Editing a nanobody against a two-component hybrid sensor and regulator

The binder covers a helical patch on a two-component hybrid sensor and regulator from Sandaracinus amylolyticus (the sequence may be one domain of it). Leucine, methionine, valine and tryptophan form a greasy surface there, alongside several acidic side chains and an arginine.

Target: MQLEGITALVVDDHRDTLELAGMVLEWDGAHVLEAKSAEEALKLLDRNVVDVVVCDIYLPRLDGRAFVRELRRRHDQKREIPALAVSGDADPERVQLALDAGFDKFQAKPLDTDVLVEQVRRLVGR

Starting nanobody: DVQLVESGGGLVQPGGSLRLSCAASESIVADNIMAWYRQGPGEQRELVAVIATGGYALYADSVKGRFTISRDNAKNMVYLLMSNLRPEDTAVYYCNRYRRGPWGQGTQVTVSS

The predicted pose of the binder on its target:
């Protein structure tokens, strides 16, 4: 299993994306934490070991860019957790805005499951 | 609480096909990730295929390209279409919500010449 021992936090307000990403990463050995909002995700980060974040850019209230800015603003080692942005909007300027906000990589929706696993694997140094 | 009844197993020759069915006692299929598992003689139960609520499916490497999982939410049914069957596919097949017990009785699939 390519992701054995990895804890991934998946953040998306859409059930289909949470289920797909969670199912795919779990099948390769990851432990998956799911959040339907940036607020929920930030609480999970406070209370859990997290090795990688997969986060939708478009979320209610606090969007994915605001989420990753909060992550990068932390005063502990969790500020360095690698973060993958996902979005249905792959316009190059929108992608660059996500990277500027603190995401390390970007993947367009609909998610390619093999690409998702590979990107997560590379982000966690596997 | 929820009961799952598997059916459609039988004796088949190598290279043959079967379609397994899974009927749930309550309207739970639409809201759950559903899966097929199997347990061969003297073996541990293993995950064979899984299908998300939106219809995305994943398969164990041993069955990719030969098996197809599907769901009919309106009928509260899950299916496993098995083709090009091999002797190593011989097992009791179980349906359940992904990562959930308890287990039904399953349906026996035997692939033998």

Nothing here comes from a binding measurement, and every structure and outcome is a prediction. Residues are numbered sequentially along each chain, without an antibody numbering scheme. Each variant edits the best design so far and is compared with it, and the edits stay only if it improves on that design.

1. What does A30G + I33K + T53S do? In the binder's CDR1, Ala30 makes no lasting contact, while Ile33 rests against target Glu19 and Met23. CDR2 Thr53 touches Glu19 and hydrogen-bonds to it, including through backbone. Result: The variant is predicted to bind worse, and its position on the target is uncertain. A charged lysine may suit Met23 poorly, but the three edits cannot be separated.

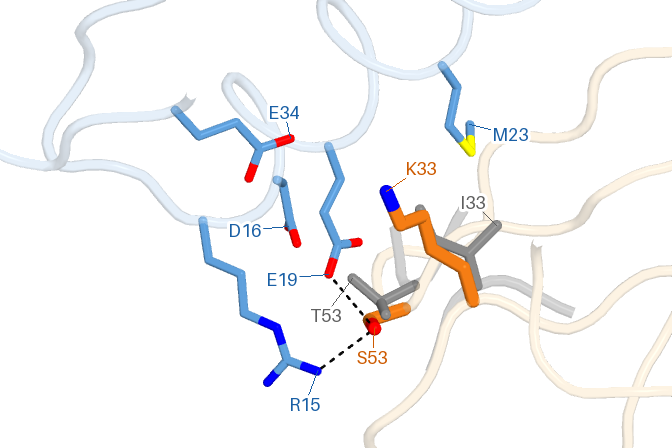
T53S and I33K near target Glu19 and Met23, with old side chains gray, new ones orange and target residues blue. Dashes in these pictures mark polar contacts in a single prediction; a bond that most other predictions lack is treated as absent in the text.

2. How does L58E fare, given that the binder's CDR2 Leu58 lies across target Met23, Val24 and Trp27? Result: The edit is predicted to be highly damaging, and no reliable binding arrangement emerges. Burying a carboxylate among three nonpolar side chains probably costs it water without offering a partner in return.

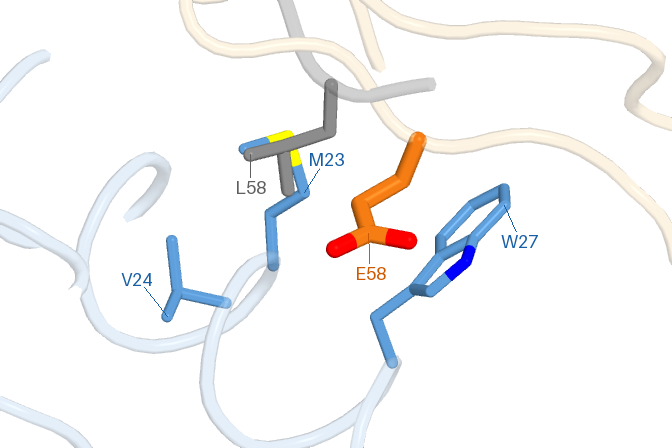
L58E with target Met23, Val24 and Trp27.

3. What follows from D31W + A52F + R99M? The binder's CDR1 Asp31 grazes target Arg15, CDR2 Ala52 meets target Met23, and CDR3 Arg99 forms a salt bridge with target Glu26. Result: By the model, this variant is far less likely to bind, and it cannot be placed with confidence. A phenyl ring may overfill the space at 52, although the other edits could contribute.

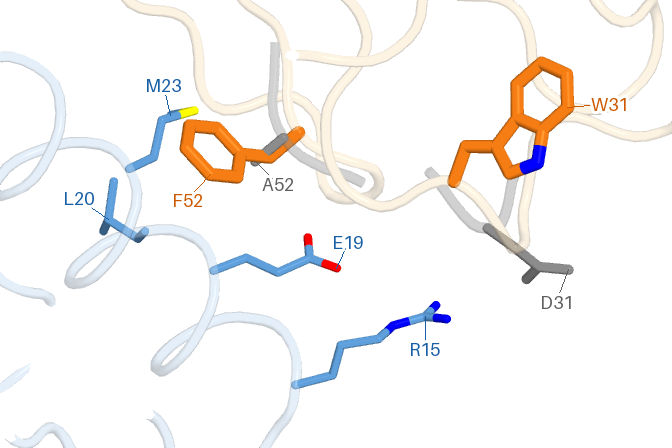
A52F and D31W, laid onto the earlier design's pose, with target Arg15, Glu19, Leu20 and Met23.

4. What about T53S + Y98V? The binder's Thr53 hydrogen-bonds to target Glu19, and CDR3 Tyr98 skims target Met23, Glu26 and Trp27. Result: The pair is predicted to be damaging and leaves the docking uncertain. Serine keeps the hydroxyl but drops a methyl group, and valine removes a ring, so either may thin the interface.

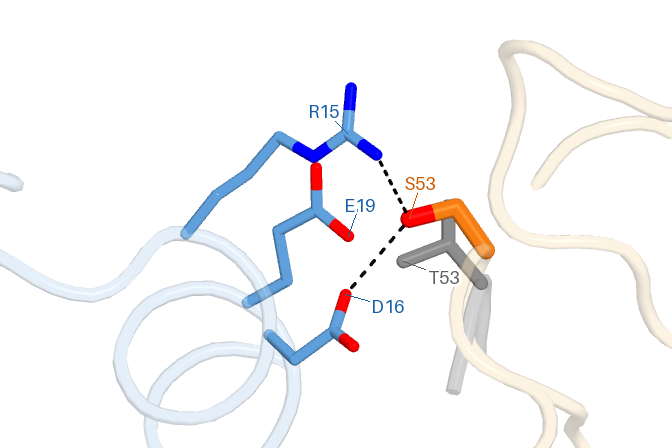
T53S with target Arg15, Asp16 and Glu19.

5. What happens with Y56N, where the binder's CDR2 Tyr56 leans on target Leu20? Result: The variant is predicted to bind better and becomes the best design so far. Asn56 only brushes target Asp16, Leu20 and Met23, while binder Thr53 gains contact with target Arg15. A smaller, polar residue may let the loop settle more comfortably beside the acidic Asp16.

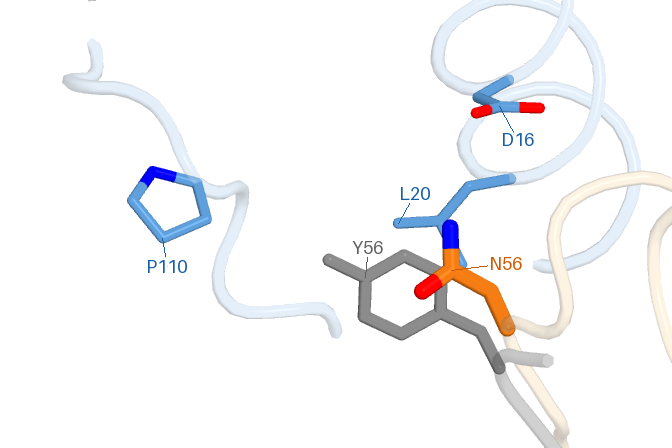
Y56N with target Asp16, Leu20 and Pro110.

6. How does A52T + G54A + Y98F compare? In the current binder, Ala52 contacts target Glu19 and Met23, CDR2 Gly54 grazes target Asp16 and Glu19, and Tyr98 hydrogen-bonds to target Glu26. Result: The model makes it less likely to bind. Thr52 keeps only Met23, Ala54 skims Asp16, and binder Thr53 loses target Arg15. Phe98 lies against Met23 and Glu26 but has no hydroxyl to bond with. The new packing may not repay those losses.

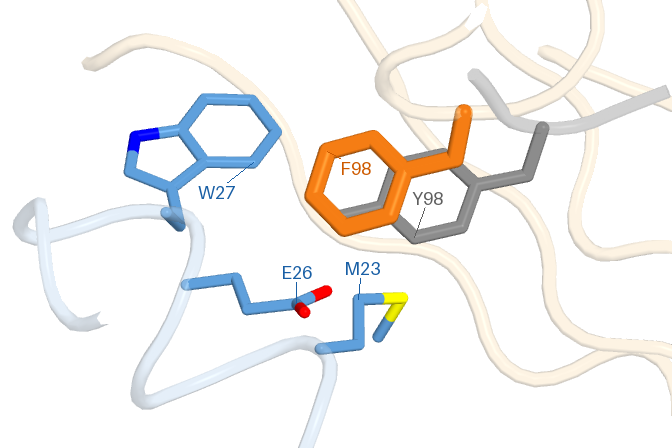
Y98F with target Met23, Glu26 and Trp27.

7. What comes of A52S + N56Y + G101P? The binder's Ala52 touches target Glu19 and Met23, Asn56 brushes target Asp16, Leu20 and Met23, and CDR3 Gly101 has no regular contact. Result: It is predicted to bind much worse. The restored Tyr56 meets target Leu20, Met23 and Thr113, hydrogen-bonding to the last. However, Ser52 loses Glu19 and binder Thr53 loses target Arg15. Pro101 stays off the interface but could strain its loop. Extra contacts at one position need not help the whole.

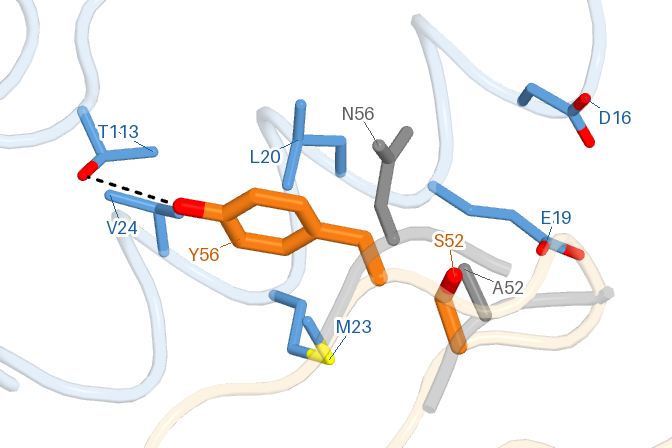
N56Y and A52S with target Asp16, Glu19, Leu20, Met23 and Thr113.

8. What does A52T + Y98F do when the binder's Gly54 is left in place? Ala52 sits against target Glu19 and Met23, and Tyr98 bonds to target Glu26. Result: The pair is predicted to be damaging. Thr52 trades Glu19 for target Leu20 while keeping Met23, and Phe98 contacts only Met23. Loosening the hold on both glutamates may be the cost.

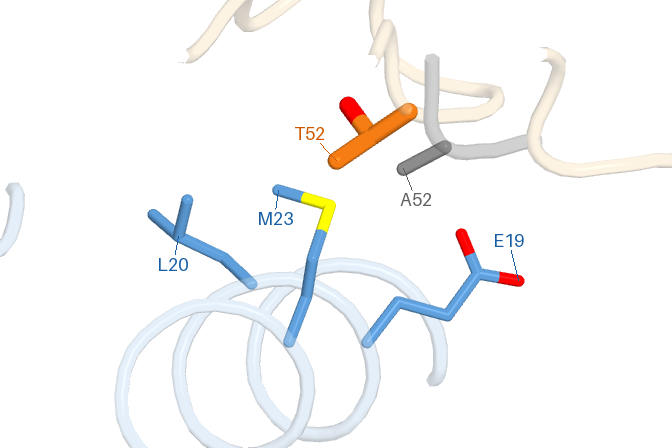
A52T with target Glu19, Leu20 and Met23.

9. How does A52L alone change things at the binder position facing target Glu19 and Met23? Result: The variant is far less likely to bind, by the model, and finds no dependable placement. Leucine is a chemical match for methionine, so the likely trouble is size, as suspected for phenylalanine.

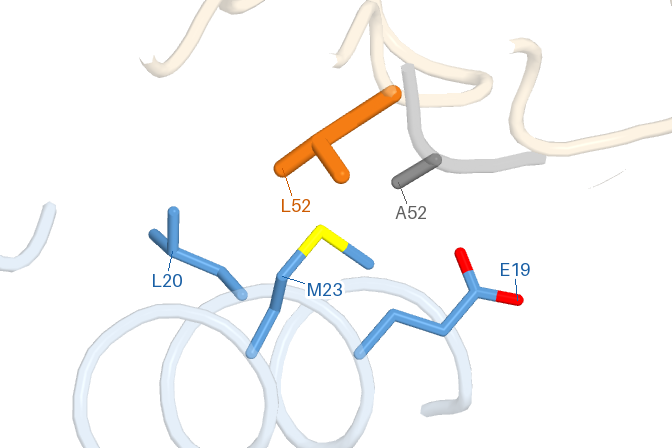
A52L with target Glu19, Leu20 and Met23.

10. What is the effect of N32I + V50M? The binder's CDR1 Asn32 just reaches target Arg15, and CDR2 Val50 nestles against target Met23 and Trp27. Result: Binding is predicted to be much worse. Ile32 makes no lasting contact, Met50 keeps the same partners, and binder Arg99 no longer lies snugly against target Glu26. The longer Met50 may prop the surfaces apart, though its effect is not isolated.

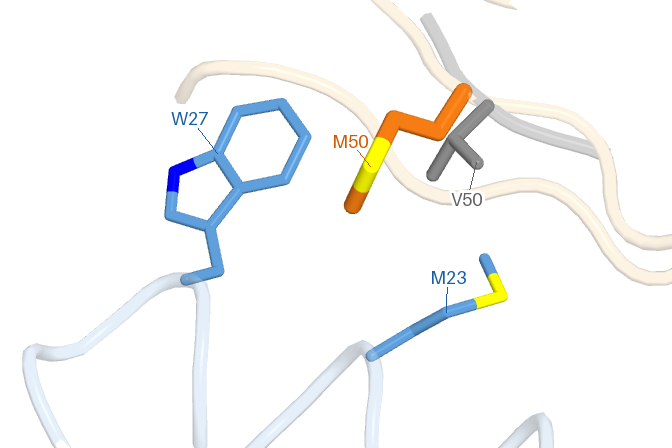
V50M with target Met23 and Trp27.

11. Where does T53I + N56D + L58I lead? The binder's Thr53 touches target Arg15 and bonds to target Glu19, Asn56 skims target Asp16, Leu20 and Met23, and Leu58 covers target Met23, Val24 and Trp27. Result: The set is predicted to be severely damaging, with no trustworthy docking. Ile53 lacks a hydroxyl, Asp56 brings negative charge near Asp16, and Ile58 branches differently. Any of these could be responsible.

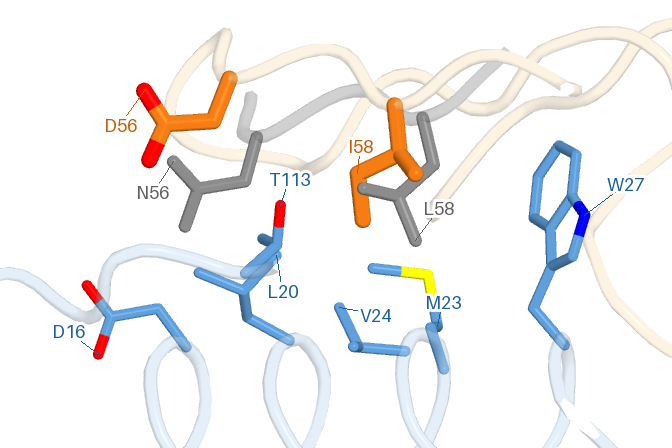
L58I and N56D with target Asp16, Leu20, Met23, Val24 and Trp27.

12. What should we expect of N32L + A52G + Y98G? The binder's Asn32 grazes target Arg15, Ala52 meets target Glu19 and Met23, and Tyr98 bonds to target Glu26. Result: The variant is predicted to bind far worse, and its orientation is unresolved. The two glycines remove contacting side chains and may also loosen their loops.

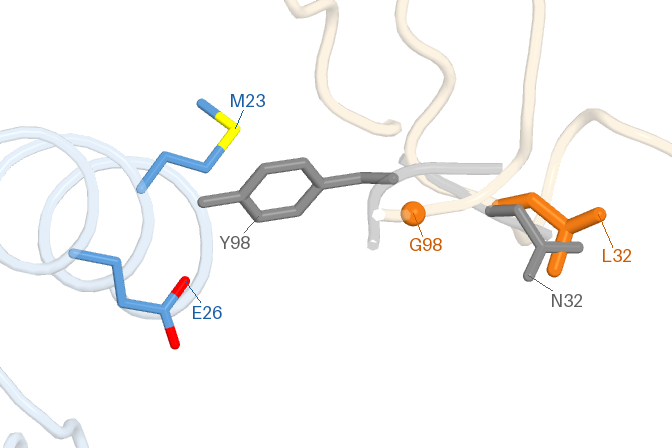
Y98G and N32L, laid onto the earlier design's pose, with target Met23 and Glu26.

13. What does A52T do by itself, replacing the binder's alanine against target Glu19 and Met23? Result: It is predicted to be damaging. Thr52 touches target Leu20 and Met23, and both it and binder Asn56 hydrogen-bond to target Asp16. Yet position 52 loses Glu19, and binder Thr53 loses target Arg15. In these surroundings, threonine seems to shift the loop in a way that the new bonds do not repay.

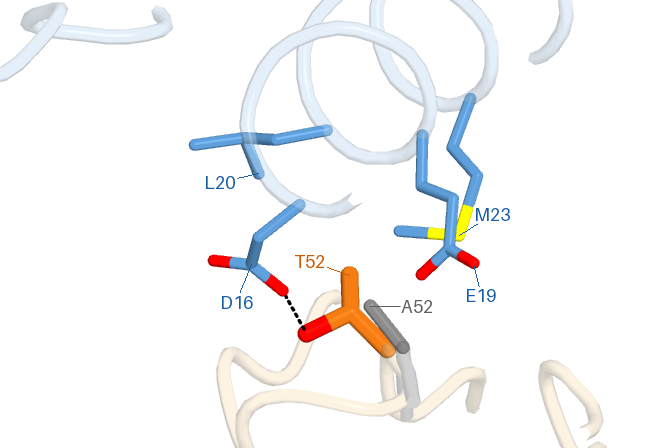
A52T with target Asp16, Glu19, Leu20 and Met23.

14. How does N56I fare, where the binder's asparagine lightly touches target Asp16, Leu20 and Met23? Result: By the model, it is less likely to bind. Ile56 rests on Leu20, and binder Asp31 gains a salt bridge with target Arg15, so the contacts do not explain the decline. Like tyrosine, isoleucine may be too bulky or greasy beside Asp16.

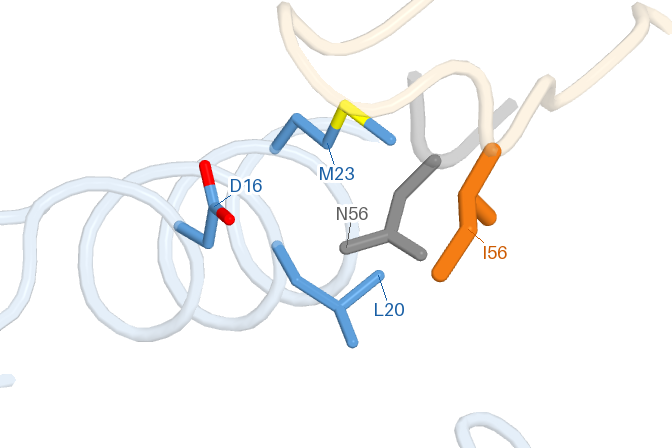
N56I with target Asp16, Leu20 and Met23.

15. What results from I33S + A52T + N56S? The binder's Ile33 and Ala52 both contact target Glu19 and Met23, while Asn56 brushes target Asp16, Leu20 and Met23. Result: The variant is predicted to bind worse. Ser33 hydrogen-bonds to Glu19, Thr52 and Ser56 bond to Asp16, and Ser56 and binder Leu58 reach Leu20. Thr52 keeps Met23, but position 33 leaves it. Exposed hydrogen bonds compete with water and may be poor compensation for lost nonpolar packing.

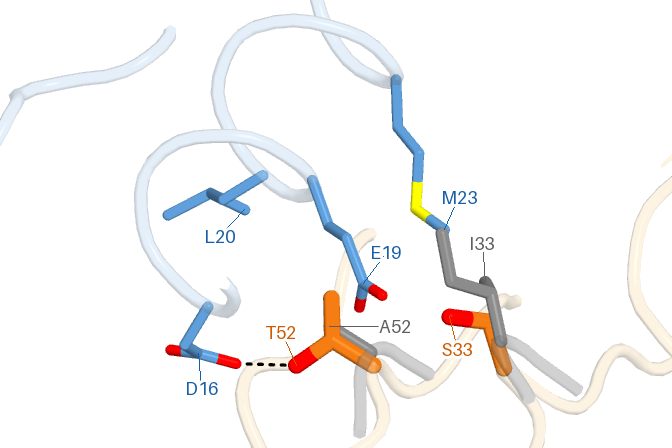
A52T and I33S with target Asp16, Glu19, Leu20 and Met23.

16. What happens with V50A + A52T + Y98F? The binder's Val50 touches target Met23 and Trp27, Ala52 touches target Glu19 and Met23, and Tyr98 bonds to target Glu26. Result: The combination is predicted to be advantageous, and all three edits are carried forward. Ala50 keeps both partners, Thr52 spans Glu19, target Leu20 and Met23, and Phe98 spans Met23, Glu26 and Trp27, although binder Arg99 loses its salt bridge. Only V50A separates this from variant 8, so it makes the difference in this setting, perhaps by giving the other two room to fit.

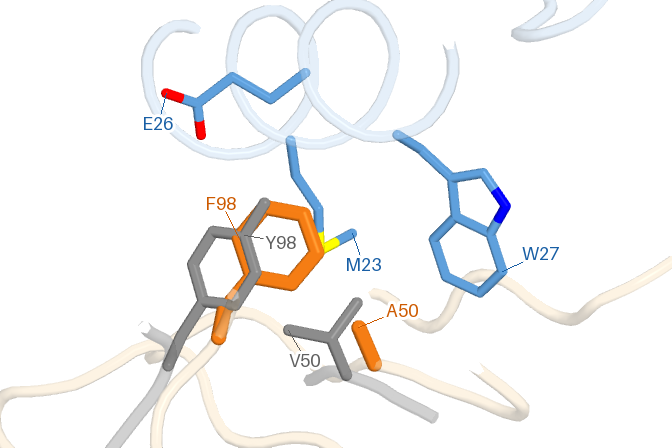
Y98F and V50A with target Met23, Glu26 and Trp27.

17. How does G54L + N56D + Y59A compare? The binder's Gly54 grazes target Asp16 and Glu19, Asn56 now rests on target Leu20, and CDR2 Tyr59 skims target Trp27. Result: It is less likely to bind, by the model. Leu54 meets Asp16 and Ala59 still skims Trp27, but Asp56 only brushes Leu20 and target Met23. Repulsion between Asp56 and the acidic target surface is one plausible cause.

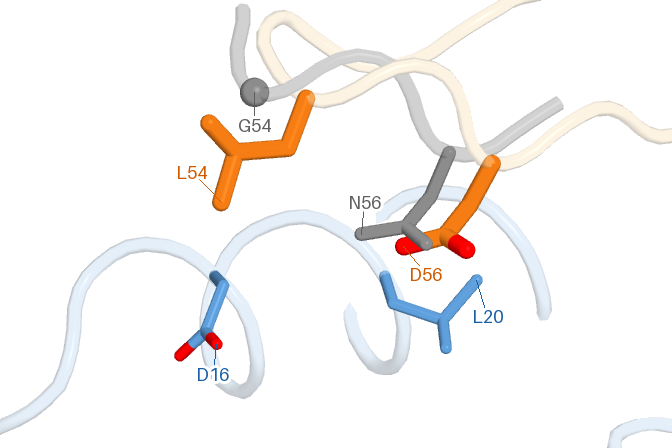
N56D and G54L with target Asp16 and Leu20.

18. What does T52N do, now that the binder's Thr52 lies against target Glu19, Leu20 and Met23? Result: The edit is predicted to be highly damaging. Asn52 keeps only faint contact with Leu20 and target Asp16. Its polar amide probably cannot replace the compact, partly nonpolar threonine against Met23.

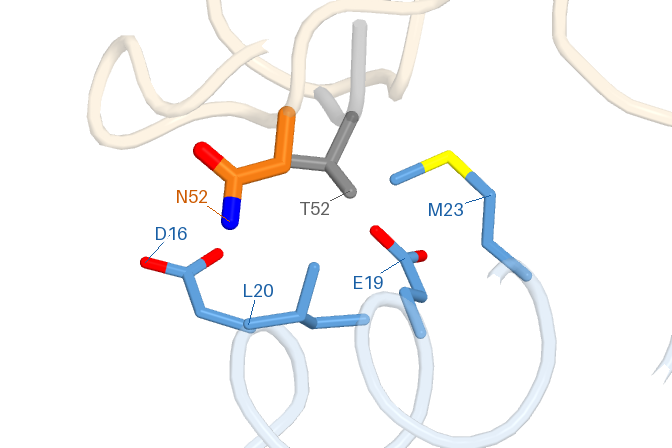
T52N with target Asp16, Glu19, Leu20 and Met23.

19. What comes of G54A + R99L? The binder's Gly54 grazes target Asp16 and Glu19, and Arg99 touches target Glu26 without a salt bridge. Result: The variant is predicted to bind better, and both edits stay. Ala54 settles against Asp16, and Leu99 keeps the contact with Glu26. Alanine may steady the loop, and a charge that was no longer paired may be easy to give up, but neither edit is tested alone.

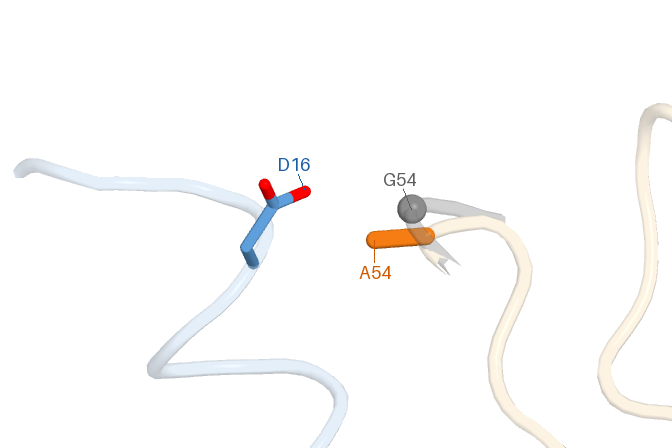
G54A with target Asp16.

Variant 19 is the best overall, carrying V50A + A52T + G54A + Y56N + Y98F + R99L. It is predicted to bind far better than the starting nanobody, and its interface is modelled with confidence.

Final nanobody: DVQLVESGGGLVQPGGSLRLSCAASESIVADNIMAWYRQGPGEQRELVAAITTAGNALYADSVKGRFTISRDNAKNMVYLLMSNLRPEDTAVYYCNRFLRGPWGQGTQVTVSS

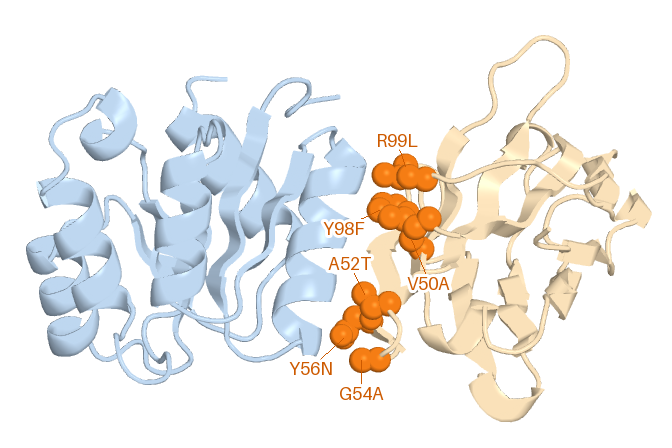
The whole final complex, with the target pale blue, the binder pale orange and the side chains that differ from the start as orange spheres.

The predictions favor close nonpolar cover of target Met23 and Trp27. The binder's Leu58 spans both and also reaches target Val24 and Thr113, with Ile33 on Met23, framework Leu47 on Trp27, and Ala50 and Phe98 on both. Binder position 52 needs a compact side chain, and threonine is favored there only in company with Ala50 and Phe98. Along the target's acidic edge, the favored binder has Thr53 hydrogen-bonded to Glu19, a small Ala54 against Asp16 and a neutral, polar Asn56 by Leu20. Leu99 meets target Glu26 with no salt bridge.

The clearest things to avoid in the binder are glutamate at 58, leucine or asparagine at 52, and tyrosine or isoleucine at 56. Combined edits also cast doubt on a long side chain at 50, aspartate at 56, and replacing Ile33 or Thr53. On this surface, the predictions favor side chains that fit together over added bulk or extra hydrogen bonds.